A lysine stood in the middle of a helical face near the target's C-terminus, its long, positively charged side chain surrounded by aliphatic and acidic neighbours. The target was a bacterial response regulatory domain-containing protein, and the binder was a nanobody, numbered here sequentially along its chain.

Target sequence: MKILLVDDEKELVSTLAERLSLRDIEADWVTSGEEAIQNTESKTYDIAVLDVKMPKIGGIELKKKLEEKNPGLKYIFITGHGSEDDFKAASNEKGAEYYLVKPVNIDDLVIKMKEICLKKEQV

Starting nanobody: QVQLVESGGGLVQAGGSLRLSCAASGSTFSSYDMGWYRQAPGKQRDFLAVILGNGAASYADSVKGRFTISRDNAKNTAYLQMNSLKVEDTAVYYCAAVRGGSSPTPYWGQGTQVTVSS

Predicted structure:
Amino acid sequence: MKILLVDDEKELVSTLAERLSLRDIEADWVTSGEEAIQNTESKTYDIAVLDVKMPKIGGIELKKKLEEKNPGLKYIFITGHGSEDDFKAASNEKGAEYYLVKPVNIDDLVIKMKEICLKKEQV
Amino acid sequence: QVQLVESGGGLVQAGGSLRLSCAASGSTFSSYDMGWYRQAPGKQRDFLAVILGNGAASYADSVKGRFTISRDNAKNTAYLQMNSLKVEDTAVYYCAAVRGGSSPTPYWGQGTQVTVSS
């Protein structure tokens, strides 16, 4: 299972990647939507974890761009606490698998990834 | 690789309970996360619950509060306790095992039939 983490908060996303590695989950991380698009052009990912609120290209718009060229890619959104618009947008996004509210609990993130993995690998 | 065998299915009246077991062999059980799914005739396979190696668990909304996933690493077995069963819970129930790393392909059991009569 190969993960792309996208969040403009560098310390958050690099810490998530480190915590995932302790659970034997390989994750690349980037801090912008543009970098995420570039990474998906050179590597294949199973799950993209997208912060909803980012400068220039937010997570919802980014998913729409990524799914055009990455049909097997699945998505988890991370939303800010008390952000009603982000929460509603993420929960209503077609093809989105799940969303989580900051601060991210690593066990909740891993659970959502495993749920997606099981659904994606139908018999 | 791991091999999975479900058991504990059968016929039960609505409101009743069943406990499903998933016995694992052929590999280190504690390195797998375990899940339960079900499939009714003519429908897609539905996710029910997952339990991580460390015991953290999550449930689909449709079964939350009625079903409990658990594991016994010493017995290489995962369980699904199903309470307050409804006719709509009638399905073939499957367990699955997923190891971390670069290959997320799950191992599936053969399934066990659960039939809930009104």

Structures and outcomes alike were computed, with each verdict resting on a predicted interface and none on an experiment. Every round edited the best design so far, called the parent sequence.

The first round put leucine in place of Phe29, in the binder's CDR1, and predicted affinity was essentially unchanged. Neither version could be placed reliably on the target, so there were no contacts to interpret. The starting design remained the parent sequence.

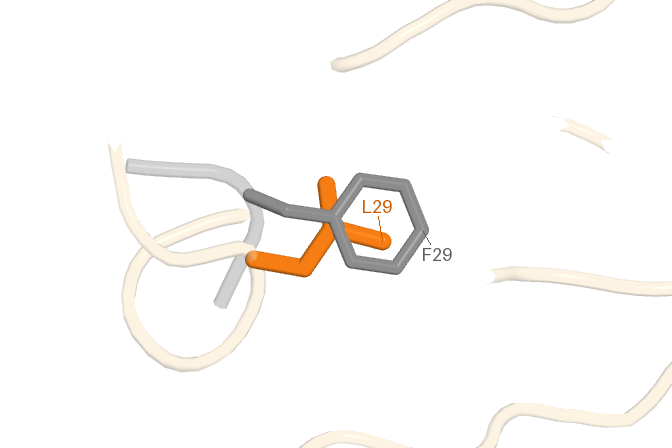
Leucine in place of Phe29, with the old side chain gray and the new one orange; target residues, blue in these close-ups, were too distant to be drawn. Here and below, any dashes link polar atoms that lie close in one sampled model; the discussion ignores those that don't recur across predictions.

Histidine in place of Thr105, in CDR3, lowered predicted affinity in the second round and was dropped. The binder's position was still uncertain, leaving the loss unexplained.

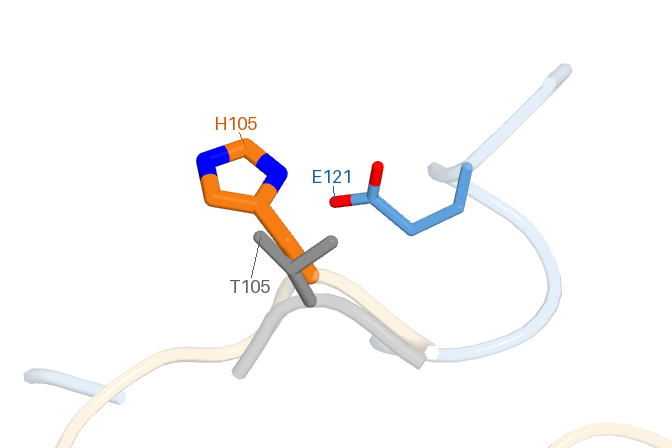
Histidine in place of Thr105, with target Glu121.

The third round, with proline in place of Thr105, brought a predicted gain. The complex now had a well-defined arrangement, in which Pro105 rested against target Leu118. Proline offers a nonpolar ring to a leucine and also restricts its own backbone, and either property may have helped settle the loop. This design became the parent sequence.

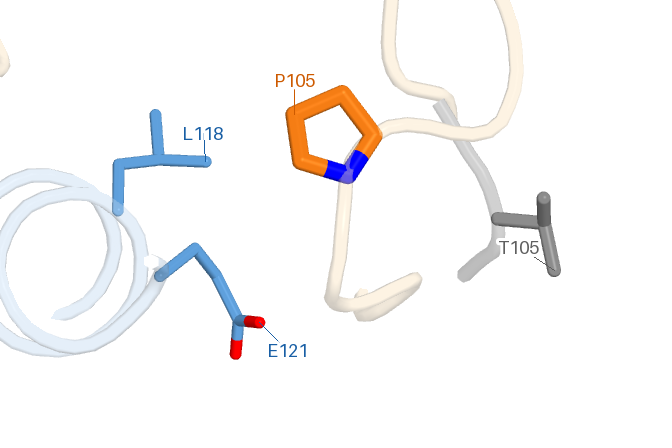
Proline in place of Thr105, with the old binder laid onto the new pose beside target Leu118 and Glu121.

Glutamine in place of Gly100 gave a predicted loss in the fourth round. The glycine had made a backbone hydrogen bond to target Lys114, whereas glutamine only grazed that residue and the target's Arg23 and Asp24. Binder Gly101 lost its backbone bond to Asp24, and Pro105 left target Leu118. New packing elsewhere, including binder Tyr37 against Leu118, evidently did not compensate. The loop as it then stood may have depended on glycine's flexibility, and Gly100 stayed.

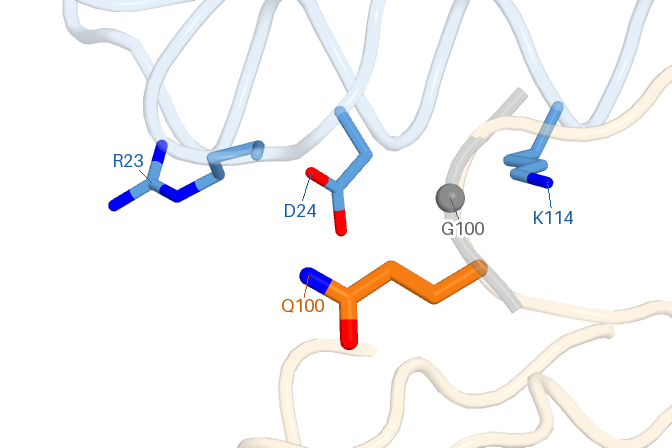
Glutamine in place of Gly100, with target Arg23, Asp24 and Lys114.

In the fifth round, leucine in place of Tyr59, in CDR2, raised predicted affinity and was carried forward. Both side chains merely brushed target Glu115, so direct contact did not explain the gain. Nearby, binder Val50 came to lie against target Ile111 while binder Ser58 stopped packing against Glu115, suggesting an indirect adjustment in how CDR2 met the helix.

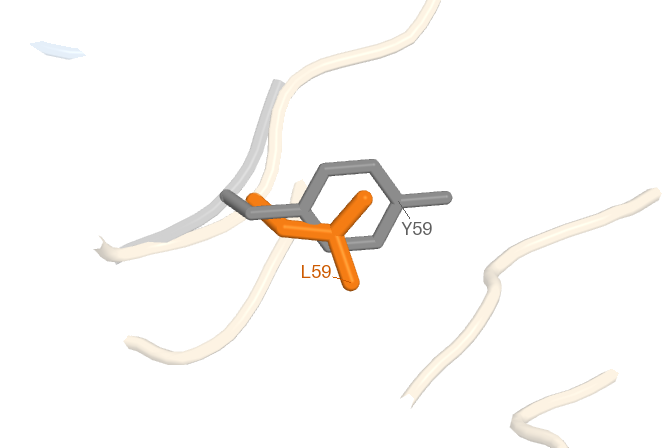
Leucine in place of Tyr59, with no target residue near enough to be drawn.

The sixth round placed arginine in place of Pro104, and predicted affinity fell sharply. Proline had leaned on target Glu121, but arginine found no stable partner despite its complementary charge. The backbone bonds from binder Gly100 and Gly101 to target Lys114 and Asp24 disappeared, as did the contact of Pro105 with target Leu118. Proline had probably supported that loop shape, and it was retained.

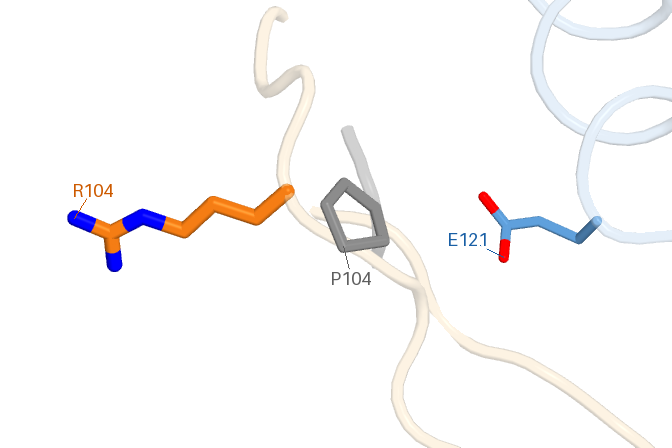
Arginine in place of Pro104, with target Glu121.

Valine in place of Ala56, in CDR2, produced a predicted gain in the seventh round. Alanine had scarcely reached target Ile111, while valine fitted against both Ile111 and the target's Asp107, one helical turn away. Its branched side chain plausibly covered nonpolar surface that a lone methyl group had left exposed. Val56 joined the parent sequence.

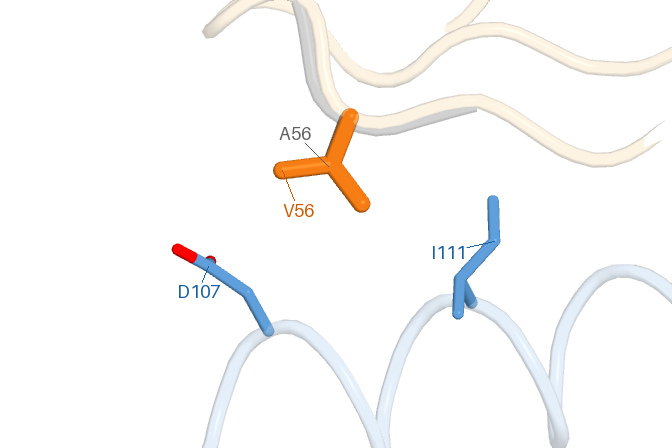
Valine in place of Ala56, with target Asp107 and Ile111.

The eighth round repeated arginine in place of Pro104 on the updated parent sequence, and the predicted loss was again large. Arginine failed to hold target Glu121, and binder Gly100 and Gly101 lost their backbone bonds to target Lys114, Met1 and Asp24. Better CDR2 packing had not made CDR3 tolerate this edit, which was discarded.

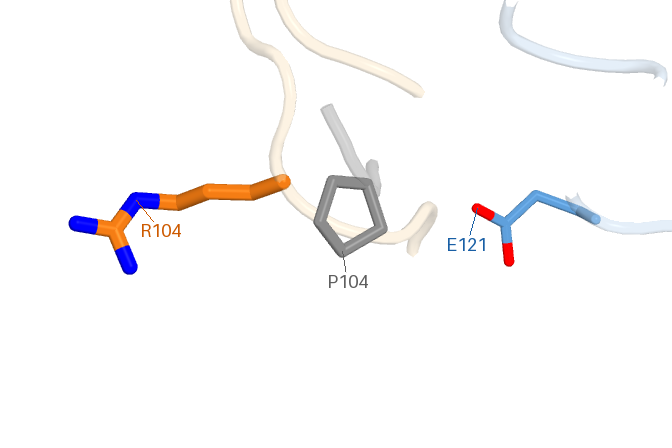
Arginine in place of Pro104 in the Val56 design, with target Glu121.

With glycine in place of Ser103 in the ninth round, predicted affinity was far lower. Serine had formed a hydrogen bond to target Glu121, whereas glycine, which has no hydroxyl, made only glancing contact with target Met1. The same backbone bonds from Gly100 and Gly101 were lost, so the serine may have braced the surrounding loop. The parent sequence was unchanged.

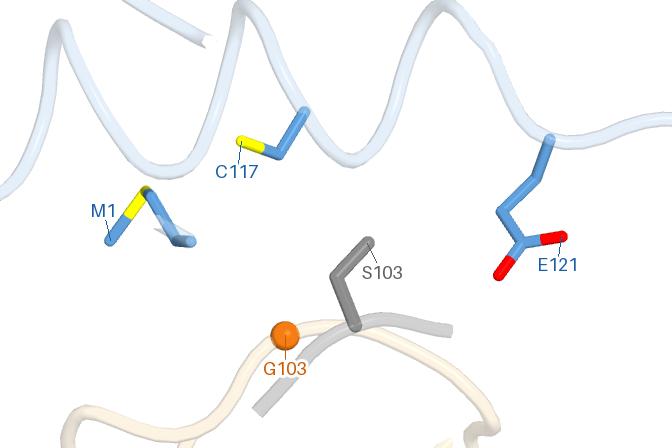
Glycine in place of Ser103, with target Met1, Cys117 and Glu121.

Glycine in place of Arg99 caused a large predicted loss in the tenth round and was not kept. Arginine had hardly touched target Lys114, and glycine actually gained a backbone hydrogen bond to it. However, binder Gly101 separated from target Met1 and Asp24, and Pro105 from target Leu118. A residue with little direct contact apparently still helped to position its neighbours.

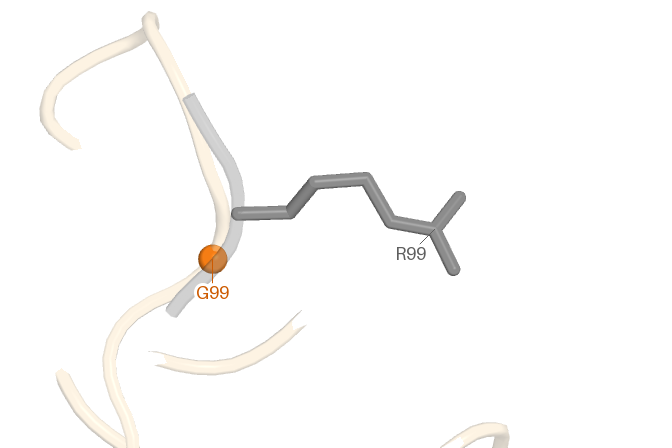
Glycine in place of Arg99, with no target residue close enough to appear.

The eleventh round combined glutamine in place of Gly100, aspartate in place of Ser102, glycine in place of Ser103 and arginine in place of Pro104. Predicted affinity was higher, and all four entered the parent sequence. Arg104 now lay against target Glu121 and formed a salt bridge with it, while the Ser103 bond to that glutamate was gone. Position 100 gave up its backbone bond to target Lys114, but binder Arg99 and Asp102 each made one, where Ser102 had had no lasting contact. Binder Gly101 lost its bond to target Asp24.

Three of these edits had been predicted losses alone, and the fourth had not been tried alone, so none could take the credit. Together they seemed to allow a different loop arrangement that gripped the same lysine and glutamate by other means.

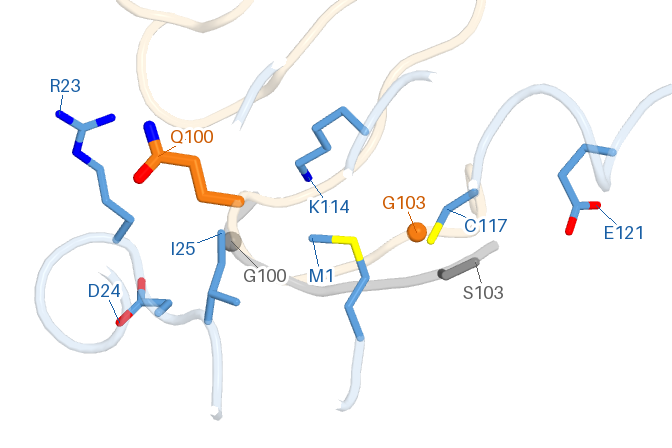
Glutamine in place of Gly100 and glycine in place of Ser103, with target residues including Met1, Arg23, Asp24, Lys114 and Glu121.

In the twelfth round, aspartate in place of Arg104 sent predicted affinity far lower. Both the packing and the salt bridge with target Glu121 vanished, consistent with exchanging a long cation for a short anion beside a carboxylate. Binder Gly101 and Asp102 also lost their backbone bonds, and even Val56 slipped off target Ile111. Arg104 stayed.

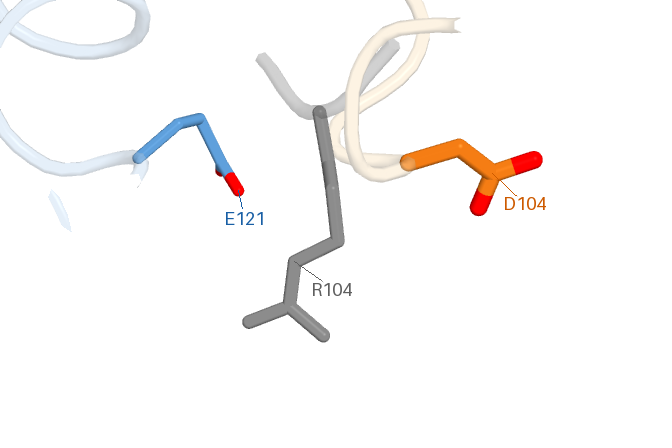
Aspartate in place of Arg104, with target Glu121.

Leucine in place of Asp102 led to a predicted loss in the thirteenth round. Where aspartate had made a backbone bond to target Lys114, leucine nestled among the target's Met1, Ile3, Ile25, Met113, Lys114 and Cys117. This largely nonpolar patch suited it chemically, but binder Gly101 lost its bond to Met1, and Arg104 lost its packing and salt bridge with target Glu121. Reaching the patch probably drew the loop away from more valuable contacts, and the edit was dropped.

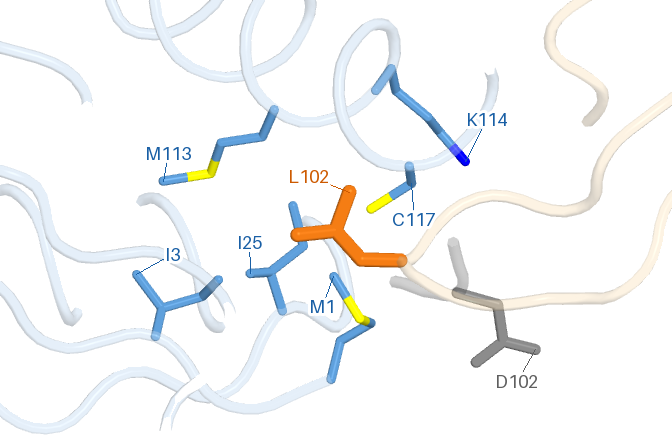
Leucine in place of Asp102, with target Met1, Ile3, Ile25, Met113, Lys114 and Cys117.

Glutamine in place of Asp102 left predicted affinity about level in the fourteenth round. It preserved the backbone hydrogen bond to target Lys114, which suggested that a negative charge was not essential here and that a neutral polar residue could serve. The parent sequence kept Asp102.

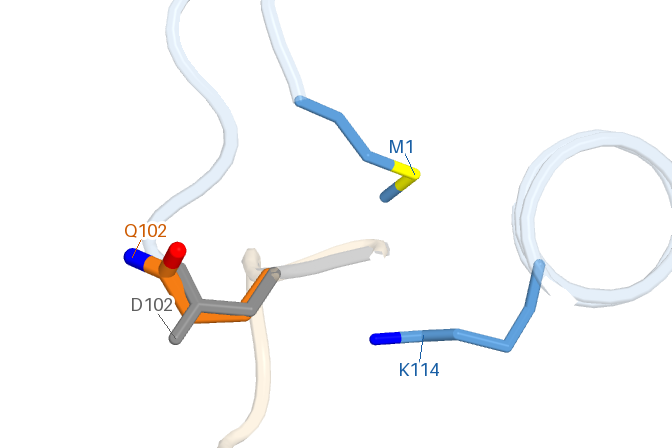
Glutamine in place of Asp102, with target Met1 and Lys114.

The fifteenth round, with tryptophan in place of Asp102, gave a large predicted loss. The indole occupied the same patch as leucine had, again at the expense of the Gly101 bond to target Met1 and the packing of Arg104 against target Glu121. Binder Arg99 also lost its backbone bond to target Lys114, although Gly101 gained one. The bulkier ring may have displaced the loop further, and it was not carried forward.

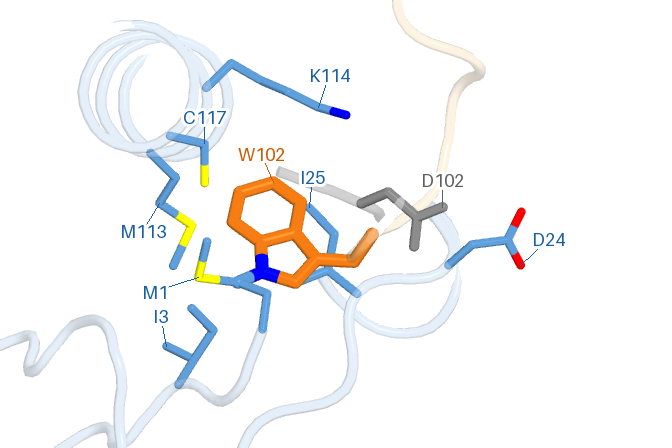
Tryptophan in place of Asp102, with target residues including Met1, Ile3, Ile25, Met113, Lys114 and Cys117.

The best design overall came from the eleventh round. It carried Val56, Leu59, Gln100, Asp102, Gly103, Arg104 and Pro105, with a confidently modelled interface and far higher predicted affinity than the start.

Final nanobody: QVQLVESGGGLVQAGGSLRLSCAASGSTFSSYDMGWYRQAPGKQRDFLAVILGNGVASLADSVKGRFTISRDNAKNTAYLQMNSLKVEDTAVYYCAAVRQGDGRPPYWGQGTQVTVSS

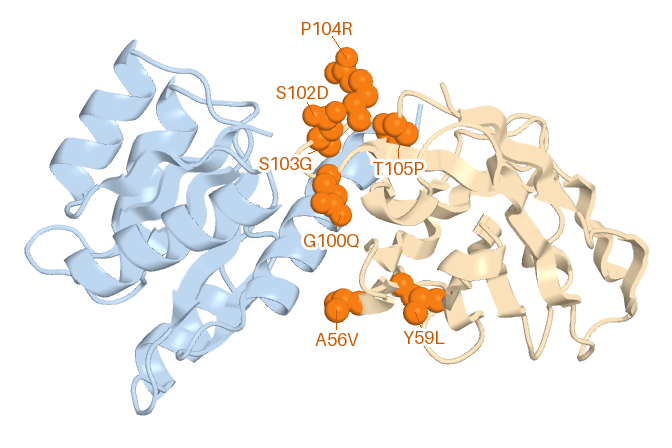
The whole final complex, with the target pale blue, the binder pale orange and the side chains that differ from the start as orange spheres.

Against this target, the predictions favored nonpolar cover for Ile111 and Leu118, with polar partners for the charges around them. Binder Val56 joined Val50 and Leu52 over the isoleucine, while Pro105 joined framework Tyr37 and Phe47 over the leucine. Leu59 was also favored, apparently indirectly. Target Lys114 took a salt bridge from binder Asp33 and backbone bonds from Arg99 and Asp102, and binder Gly101 paired with the backbone of target Met1. The target's Asp107, Glu115 and Glu121 were met by binder Asn54, Ser58 and Arg104, respectively. Of these positions, 33, 37, 47, 50, 52, 54 and 58 were never edited, so their roles rested on modelled contacts alone.

In CDR3, the predictions favored proline at 105, a polar residue at 102 and a long, positive side chain at 104, the last only together with the neighbouring loop edits. They disfavored an acid at 104, glycine at 99, isolated edits that broke the loop's backbone bonds, and bulky hydrophobic residues at 102, even when those touched more of the target.